Engineer: The target is an esterase from Bacillales: MILVCLGDSITARTEGHDHPLLTKKLQGKLSGNWEVINAGVPGDNTFDALERIEKDVLIHNPDFVTVLLGANDAAFHKMVQLQDYKSNLMKIVAAITPKKMILISPAPVDERLQHARTNAVLKEYSEVVHAVSVTTGSHYVDLFSSMSALHNLTEILRGTRNDGLHFGELGYEHLSHEVSKKLLVLTRKSLR

The starting binder is a nanobody, numbered sequentially along its chain: QVQLQESGGGLVQAGGSLRLSCAASGQTFSLSYMGWFRQAPGKEREFVALILSSNGKTYYADSVQGRFTISRDNAETTVYLQMNSLKPEDTAVYYCAAYDSRYYDDSGLATYWGQGTQVTVSS

The predicted pose of the binder on its target:
Amino acid sequence: MILVCLGDSITARTEGHDHPLLTKKLQGKLSGNWEVINAGVPGDNTFDALERIEKDVLIHNPDFVTVLLGANDAAFHKMVQLQDYKSNLMKIVAAITPKKMILISPAPVDERLQHARTNAVLKEYSEVVHAVSVTTGSHYVDLFSSMSALHNLTEILRGTRNDGLHFGELGYEHLSHEVSKKLLVLTRKSLR
Amino acid sequence: QVQLQESGGGLVQAGGSLRLSCAASGQTFSLSYMGWFRQAPGKEREFVALILSSNGKTYYADSVQGRFTISRDNAETTVYLQMNSLKPEDTAVYYCAAYDSRYYDDSGLATYWGQGTQVTVSS
């Protein structure tokens, strides 16, 4: 089984470890017959990610692809308008096929530290991710809502960059748990 | 290489109005946003309002929505914050900030900060 994680700096970041932390944690949570490939590129928005789907995702012939994009699309310095964000996600799903797609909504931020994007705007972008999943039949992980509901969200979002965006160990534990849980459900269904 | 200069702060009664200005000088053509942040005593600095260079779209914190308006001059080197219906909770040092796309950072945190201008709203 091959999993490709397409995303931005949240996907690519090592957070002080020897390998990208998201895919390291996923590799540890999934059985030994999984290969987890990190296709994160720091700074990517959905336009950027579209440009590299062939070389970074399709070339691996994945069984599943996670897409965690939107933090930069919702950011004032790299903004992609909601209409274009939706259109780009639709194109990404079409290129990869809905049955293989796990769309992940963007995480919330700690607004005490992070000012280039707000949780109000990230919620709007998260709603677009959900709408695309419903329209296309793609699989969906609602990271925005699941993190926002956590009692200790400020601690969950704390990372070594101290920027309210790039979370650390606790955030990656939550994200990898949500993704691995979804994959277990999907692989039980796909064996039918 | 960009300097930000705030002006227009002062003392005002609750319910009153103030207009802040921020003039950007230097190599300003690569600024992708300019905006306003504030810091009250003993509190963290927080977002107030922001305007995008590309299309002039504006964004506001929930606490100021409908009361504050950010705008810019025709040259797009000066931004204004019109503050109406002021409350004592608006008392803070107000900072102008800008992001320079030449110095990309995926956090998007502002590249340049002004020195700040004090706004005090008396009850």
């Amino acid at each position: 089984m091959i999993l490709v994680c397409l995303g931005d700096s949240i996907t690519a970041r090592t957070e002080g470890h020897d390998h990208p932390l998201l895919t390291k944690k996923l590799q540890g949570k999934l059985s030994g017959n999984w290969e987890v490939i990190n296709a994160g590129v720091p700074g990517d928005n959905t336009f950027d990610a579209l440009e590299r789907i062939e070389k970074d995702v399709l070339i691996h012939n994945p069984d599943f692809v996670t897409v965690l994009l939107g933090a930069n699309d919702a950011a004032f310095h790299k903004m992609v308008q909601l209409q274009d964000y939706k259109s780009n996600l639709m194109k990404i799903v079409a290129a990869i096929t809905p049955k293989k797609m796990i769309l992940i909504s963007p995480a919330p931020v700690d607004e005490r530290l992070q000012h280039a994007r707000t949780n109000a705007v990230l919620k709007e972008y998260s709603e677009v991710v959900h709408a695309v999943s419903v329209t296309t039949g793609s699989h969906y992980v609602d990271l925005f809502s699941s993190m926002s509901a956590l009692h200790n969200l400020t601690e969950i979002l704390r990372g070594t960059r101290n920027d309210g965006l790039h979370f650390g160990e606790l955030g990656y534990e939550h994200l990898s748990h949500e993704v691995s849980k979804k994959l277990l459900v999907l692989t039980r269904k796909s064996l039918r | 290489q960009v300097q930000l200069q705030e002006s227009g702060g002062g003392l005002v009664q609750a319910g009153g109005s103030l207009r802040l200005s921020c003039a950007a000088s230097g190599q300003t053509f690569s600024l992708s946003y300019m905006g306003w942040f504030r810091q009250a005593p003993g509190k963290e600095r927080e977002f107030v309002a922001l305007i995008l260079s590309s299309n002039g779209k504006t964004y506001y914190a929930d606490s100021v929505q409908g009361r504050f308006t950010i705008s810019r001059d025709n040259a797009e080197t000066t931004v204004y914050l019109q503050m109406n219906s002021l409350k004592p909770e608006d008392t803070a040092v107000y900072y102008c900030a800008a992001y320079d796309s030449r110095y990309y950072d995926d956090s998007g945190l502002a590249t340049y900060w002004g020195q700040g201008t004090q706004v005090t709203v008396s009850s």

Analyst: Every structure and outcome here comes from computational prediction, and none has been measured.

Engineer: Would a candidate with D106E in CDR3 outcompete its parent, the starting design?

Analyst: No, it is predicted to lose. Binder Asp106 forms a salt bridge with target Arg161 and a backbone hydrogen bond to target Arg117. Glutamate keeps the charge but adds a methylene, and the candidate has no reliable pose. Side-chain length may matter here.

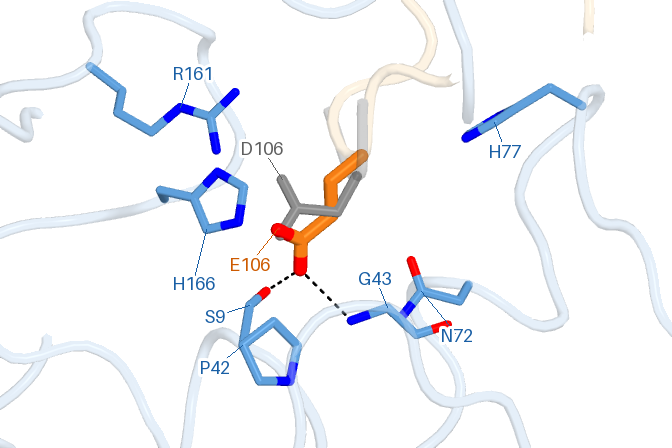
Binder D106E near target Arg161 and His166, with the old side chain gray, the new one orange and target residues blue. Here and below, any dashes link polar atoms that lie close in one sampled model; the text goes by what most predictions agree on, which may be fewer bonds.

Engineer: Does S107F improve binding over the parent?

Analyst: No, predicted binding declines sharply. Ser107 in the binder's CDR3 makes backbone hydrogen bonds to target Gln114 and Arg117 and rests against Asp163. With phenylalanine the binding mode is uncertain, perhaps because a ring cannot fit where the chains approach so closely.

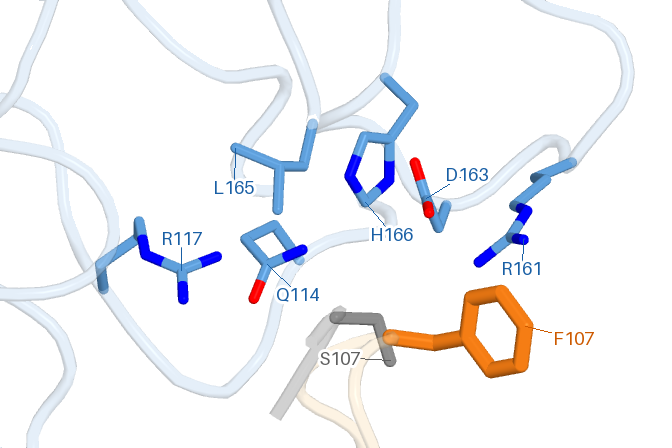
Binder S107F with target Gln114, Arg117 and Asp163.

Engineer: Is the nanobody a worse binder after A110N?

Analyst: Yes, it is expected to bind far worse. Binder Ala110, also in CDR3, has a backbone hydrogen bond to target His115. Asparagine might crowd that approach, though the candidate cannot be placed well enough to tell.

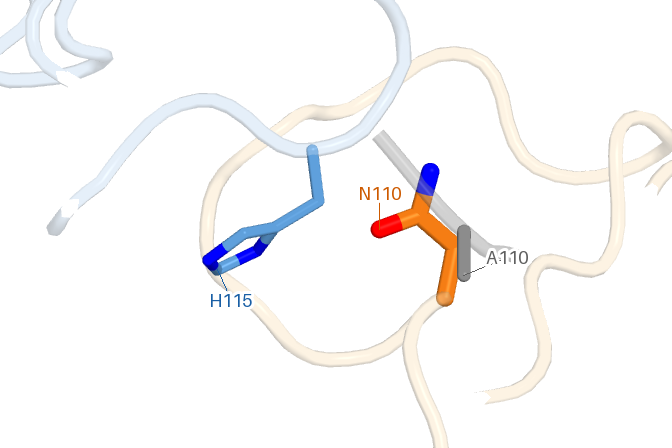
Binder A110N beside target His115.

Engineer: True or false: L50T would boost affinity.

Analyst: True, predicted affinity rises greatly, and this candidate becomes the parent. Both leucine and threonine at this CDR2 position lie against target Phe76. Elsewhere, binder Leu52 gains contact with target Met79, and binder Ser107 gains hydrogen bonds to target Arg161 and Asp163, while binder Tyr104 loses contact with target His77. The smaller threonine may let the nanobody settle more favorably around Phe76, with effects reaching CDR3.

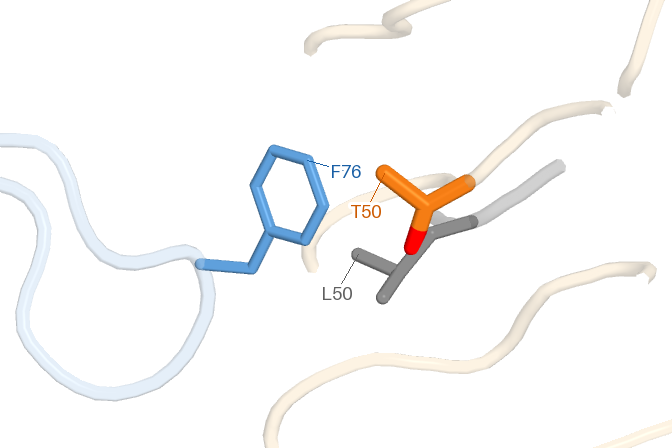
Binder L50T beside target Phe76.

Engineer: Would adding A110H outcompete this new parent?

Analyst: No, it is predicted to lose by a wide margin. Binder Ala110's backbone hydrogen bond to target His115 can no longer be assessed, because no dependable pose emerges. As with asparagine, I suspect there is little room beyond a methyl group.

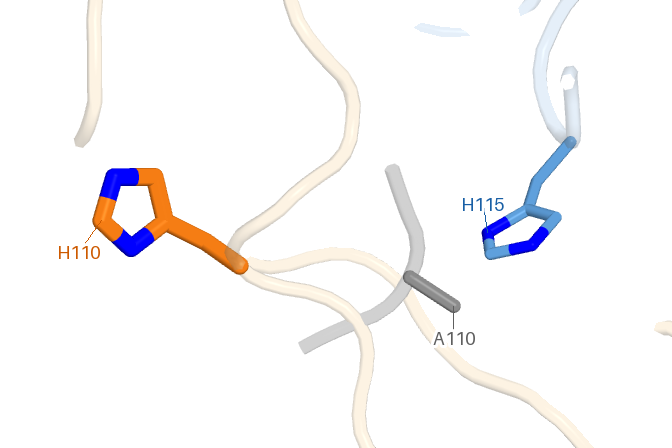
Binder A110H, overlaid on the parent's pose, beside target His115.

Engineer: Compared with the parent, does T50Y bind better?

Analyst: No, modelled binding falls steeply. Binder Thr50 touches target Phe76, whereas tyrosine leaves the complex poorly defined. Pairing aromatic rings requires space, and threonine's advantage over both leucine and tyrosine suggests that space is limited.

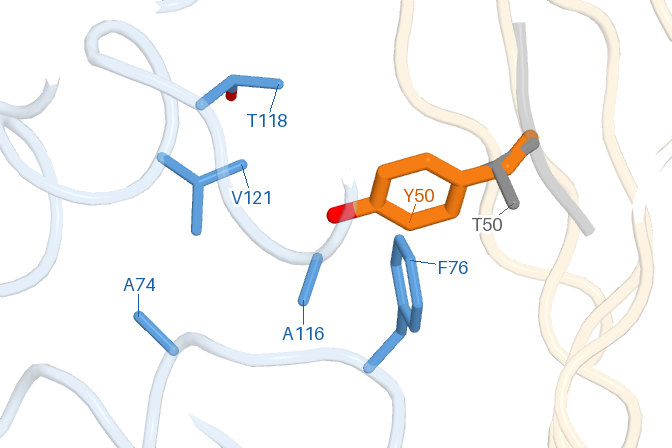
Binder T50Y with target Phe76, Ala116 and Thr118.

Engineer: Does S107L make it a worse binder?

Analyst: Yes, much worse in the prediction. Leucine still contacts target Asp163 but loses serine's hydrogen bonds to Gln114, Arg117, Arg161 and Asp163. Binder Asp105 also loses its salt bridge to target Arg161, and binder Asp106 its backbone bond to Arg117. The hydrogen bond to target Gln81 passes from binder Lys57 to Asn55. A larger, nonpolar side chain seems to displace this stretch of CDR3.

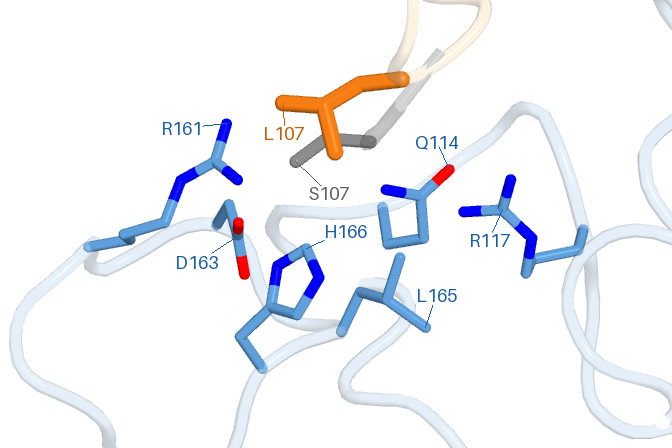
Binder S107L with target Gln114, Arg117, Arg161 and Asp163.

Engineer: True or false: D105Y would raise affinity.

Analyst: False; computed affinity drops a long way. Asp105 in the binder's CDR3 has a backbone hydrogen bond to target His77 and a salt bridge with target Arg161. Tyrosine removes the charge and adds bulk, and without a trustworthy pose this candidate cannot separate those effects.

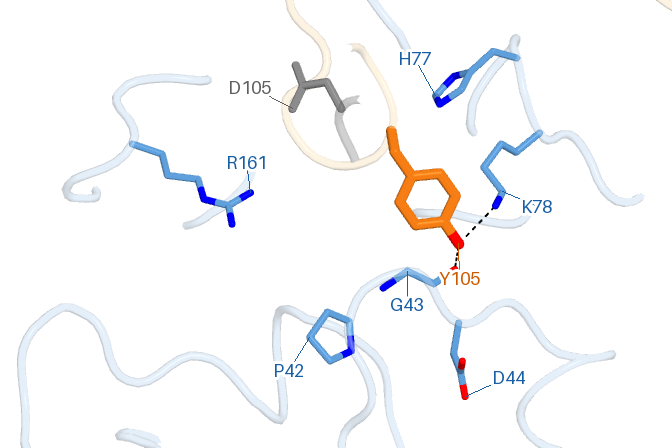
Binder D105Y with target His77, Lys78 and Arg161.

Engineer: Would the L109S candidate outcompete the parent?

Analyst: No, it is expected to lose. Leu109 in the binder's CDR3 nestles against target Gln114, His115 and Asp163, while serine only grazes His115. Binder Ser107 also loses its hydrogen bonds to target Arg161 and Asp163. Leucine probably both covers this surface and steadies the neighboring residues.

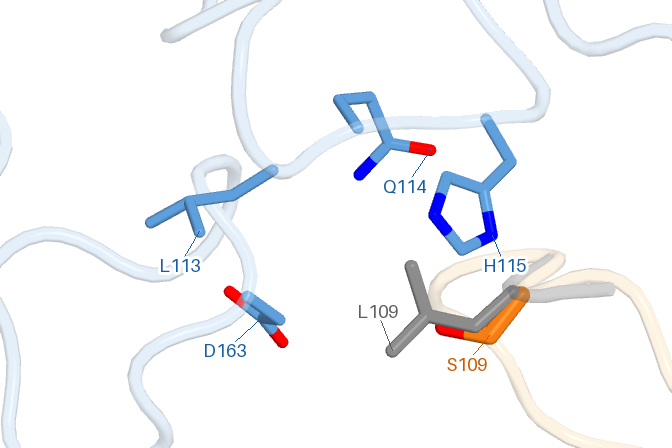
Binder L109S with target Gln114, His115 and Asp163.

Engineer: Is binding improved with Y99W?

Analyst: No, predicted binding declines greatly. Tyr99 in the binder's CDR3 sits against target His77, and the tryptophan candidate has no convincing placement. Both residues are aromatic, so the broader ring system or the missing hydroxyl may be responsible.

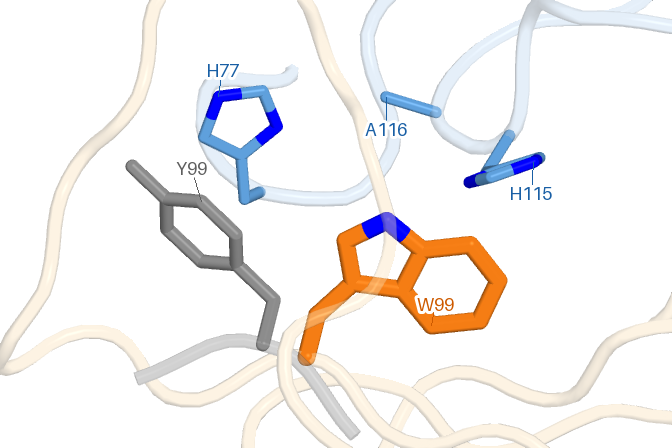
Binder Y99W with target His77, His115 and Ala116.

Engineer: Is the S107I candidate a worse binder than the parent?

Analyst: Yes, it is modelled as far worse. Binder Ser107 hydrogen-bonds to target Gln114, Arg117, Arg161 and Asp163, whereas isoleucine's contacts are unresolved. Its branched hydrocarbon has no hydroxyl and probably fits badly in this tight, polar site.

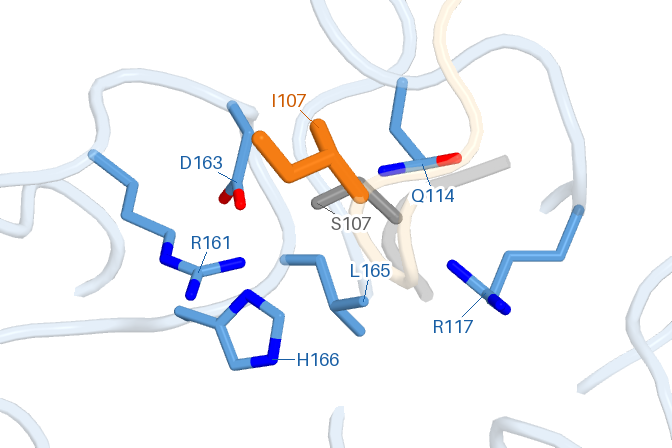
Binder S107I with target Gln114, Arg117, Arg161 and Asp163.

Engineer: True or false: N55K would increase affinity.

Analyst: False; predicted affinity goes down markedly. Asn55 in the binder's CDR2 only brushes target Gln81, and lysine finds no consistent partner on the target. It adds length and positive charge, but the contacts do not explain so large a loss.

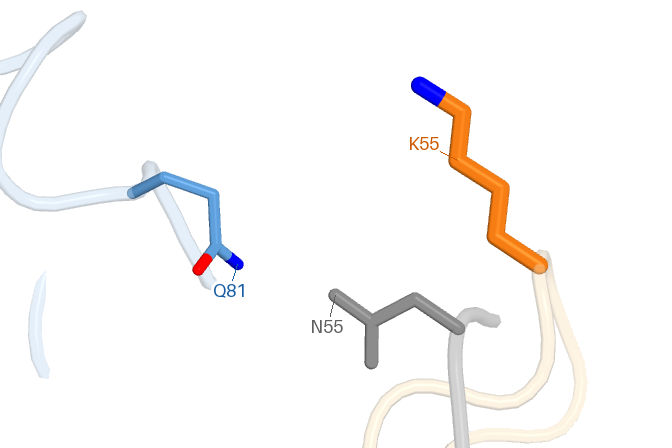
Binder N55K near target Gln81.

Engineer: Would S107E win against the parent?

Analyst: No, the prediction has it losing. Glutamate keeps the backbone hydrogen bonds to target Gln114 and Arg117, forms a salt bridge with Arg161 and contacts Asp163 and His166. However, it puts a negative charge beside Asp163, where serine offers a hydrogen bond. Binder Asp105 loses its bridge to Arg161, while binder Asp106 gains one to target Lys78. The polar contacts may explain why the loss is milder than with leucine, with repulsion still outweighing the gains.

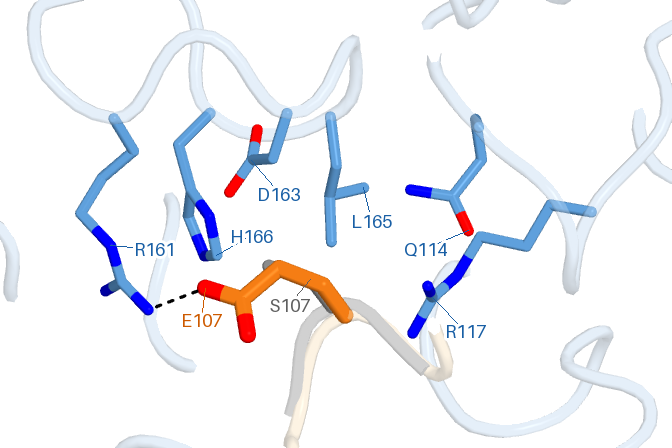
Binder S107E with target Arg161, Asp163 and His166.

Engineer: Does the A110Y version improve on the parent's binding?

Analyst: No, computed binding is far weaker. Where binder Ala110 makes its backbone hydrogen bond to target His115, tyrosine yields no credible arrangement. Asparagine, histidine and tyrosine differ chemically but are all larger than alanine, which points to a size limit.

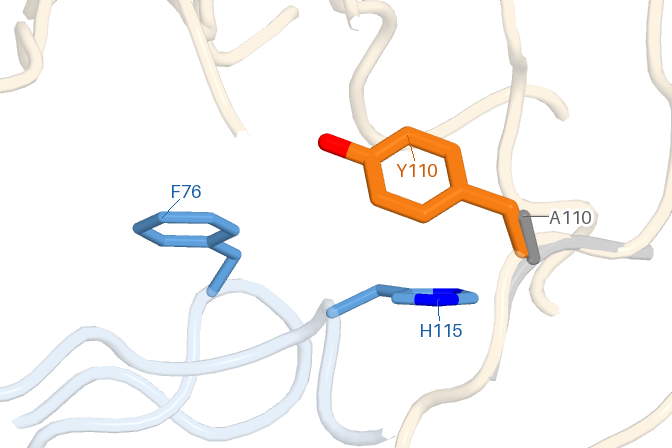
Binder A110Y with target Phe76 and His115.

Engineer: Does the nanobody bind worse after S107Y?

Analyst: Yes, it is predicted to bind far worse. The pose is too uncertain to show what replaces binder Ser107's hydrogen bonds. Tyrosine has a hydroxyl too, but carries it beyond a rigid ring, probably too far out to serve target Arg161 and Asp163 as serine does.

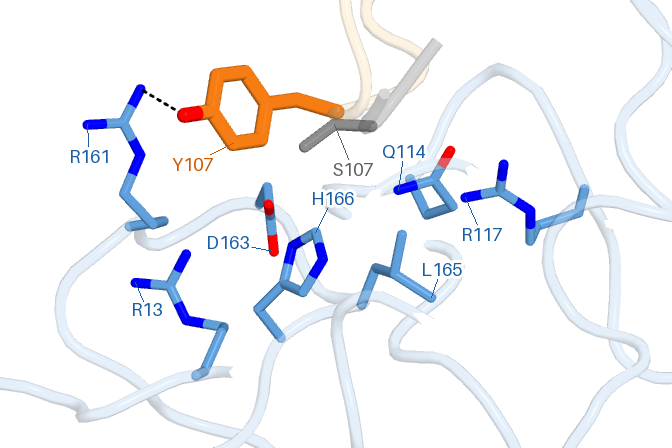
Binder S107Y with target Gln114, Arg117, Arg161 and Asp163.

Engineer: True or false: Y33N would strengthen binding.

Analyst: False; expected affinity falls heavily. Tyr33 in the binder's CDR1 lies against target Phe76 and His77, and with asparagine no clear binding mode appears. A short, polar amide is likely a poor substitute for an aromatic surface against those rings.

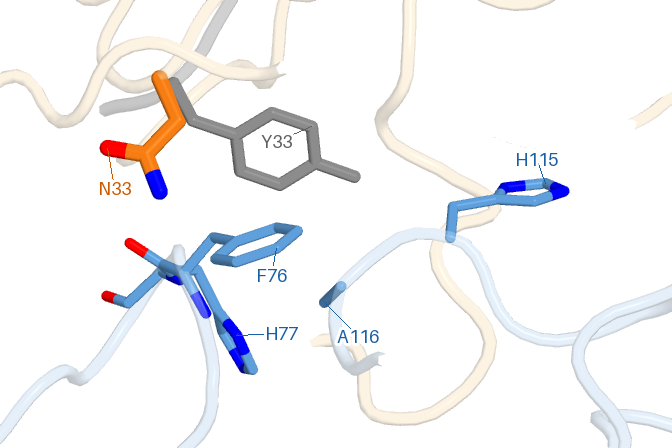
Binder Y33N, overlaid on the parent's pose, with target Phe76 and His77.

Engineer: Would Y59W outcompete the parent?

Analyst: No, it is predicted to lose badly. Tyr59 in the binder's CDR2 contacts a hydrophobic patch of target Phe76, Met79 and Val121. Tryptophan touches the same residues, so the contacts leave the loss unexplained, although its larger ring might fit less comfortably.

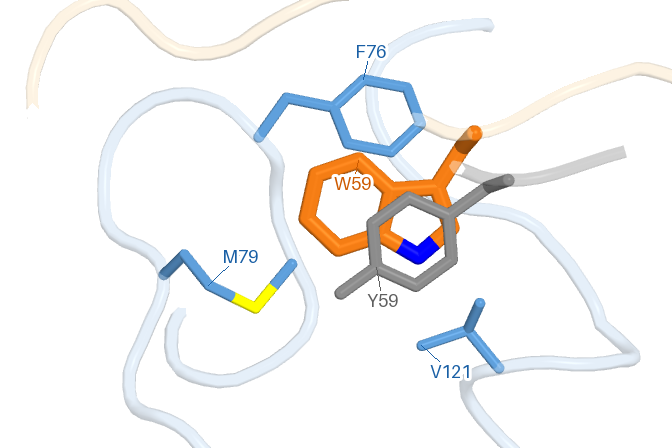
Binder Y59W with target Phe76, Met79 and Val121.

Engineer: Compared with the parent, does D105S improve binding?

Analyst: Yes, predicted binding improves, and the substitution is kept. Serine retains the backbone hydrogen bond to target His77 and gives up the salt bridge with Arg161. Binder Tyr33 gains contact with target Ala116, and binder Tyr104 gains a hydrogen bond to target Lys78. The bridge therefore looks dispensable. A small, neutral residue may let CDR3 seat better, and tyrosine's loss here more likely reflects bulk than missing charge.

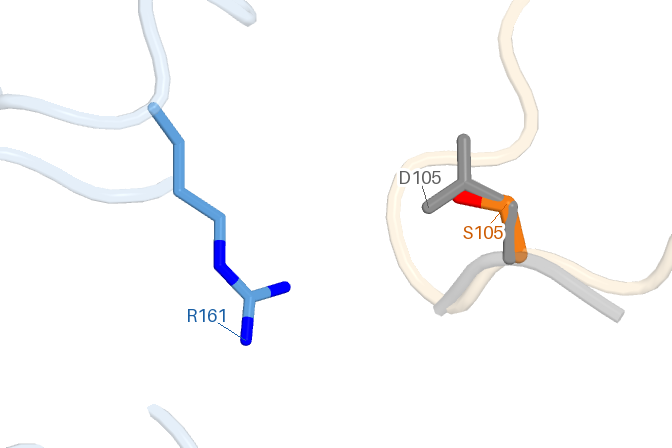
Binder D105S near target Arg161.

Engineer: Which design is best overall?

Analyst: The one carrying L50T and D105S. It is predicted to bind far better than the starting design, with moderate confidence in its interface. Its sequence is: QVQLQESGGGLVQAGGSLRLSCAASGQTFSLSYMGWFRQAPGKEREFVATILSSNGKTYYADSVQGRFTISRDNAETTVYLQMNSLKPEDTAVYYCAAYDSRYYSDSGLATYWGQGTQVTVSS

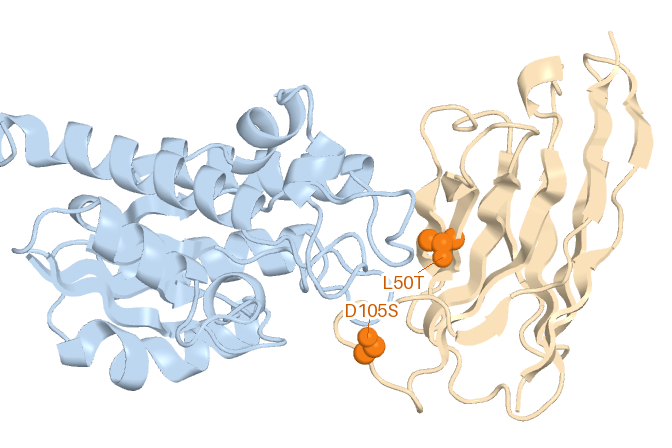
The whole final complex, with the target pale blue, the binder pale orange, and binder Thr50 and Ser105 as orange spheres.

Engineer: What does this target want from a binder?

Analyst: The predictions favor a close fit to a surface made mostly of loops. Target Phe76 is surrounded by binder Tyr33, Phe47, Thr50, Leu52 and Tyr59, while binder Tyr33 and Tyr99 meet target His77. Tyrosine is preferred over the alternatives tried at binder positions 33, 59 and 99, and compact threonine at 50.

Target Gln114, His115, Arg117 and Asp163 engage CDR3, largely through backbone hydrogen bonds. On the binder, the predictions favor small, neutral serine at 105, short, acidic aspartate at 106, hydrogen-bonding serine at 107, hydrophobic leucine at 109 and alanine at 110. In the final model, binder Asp106 pairs with target Lys78, and framework residues Phe37, Arg45 and Trp113 also meet target His115, though no substitution tests the framework.

The predictions argue against enlarging binder positions 50, 106, 107 and 110, placing a bulky ring at 105, or using tryptophan at 59 or 99. They also disfavor trading Tyr33 or Leu109 for small polar residues, bringing a negative charge beside target Asp163 and, for unclear reasons, lysine at binder position 55. Preserving the backbone hydrogen bonds and the snug fit appears to matter more than adding bulk or salt bridges.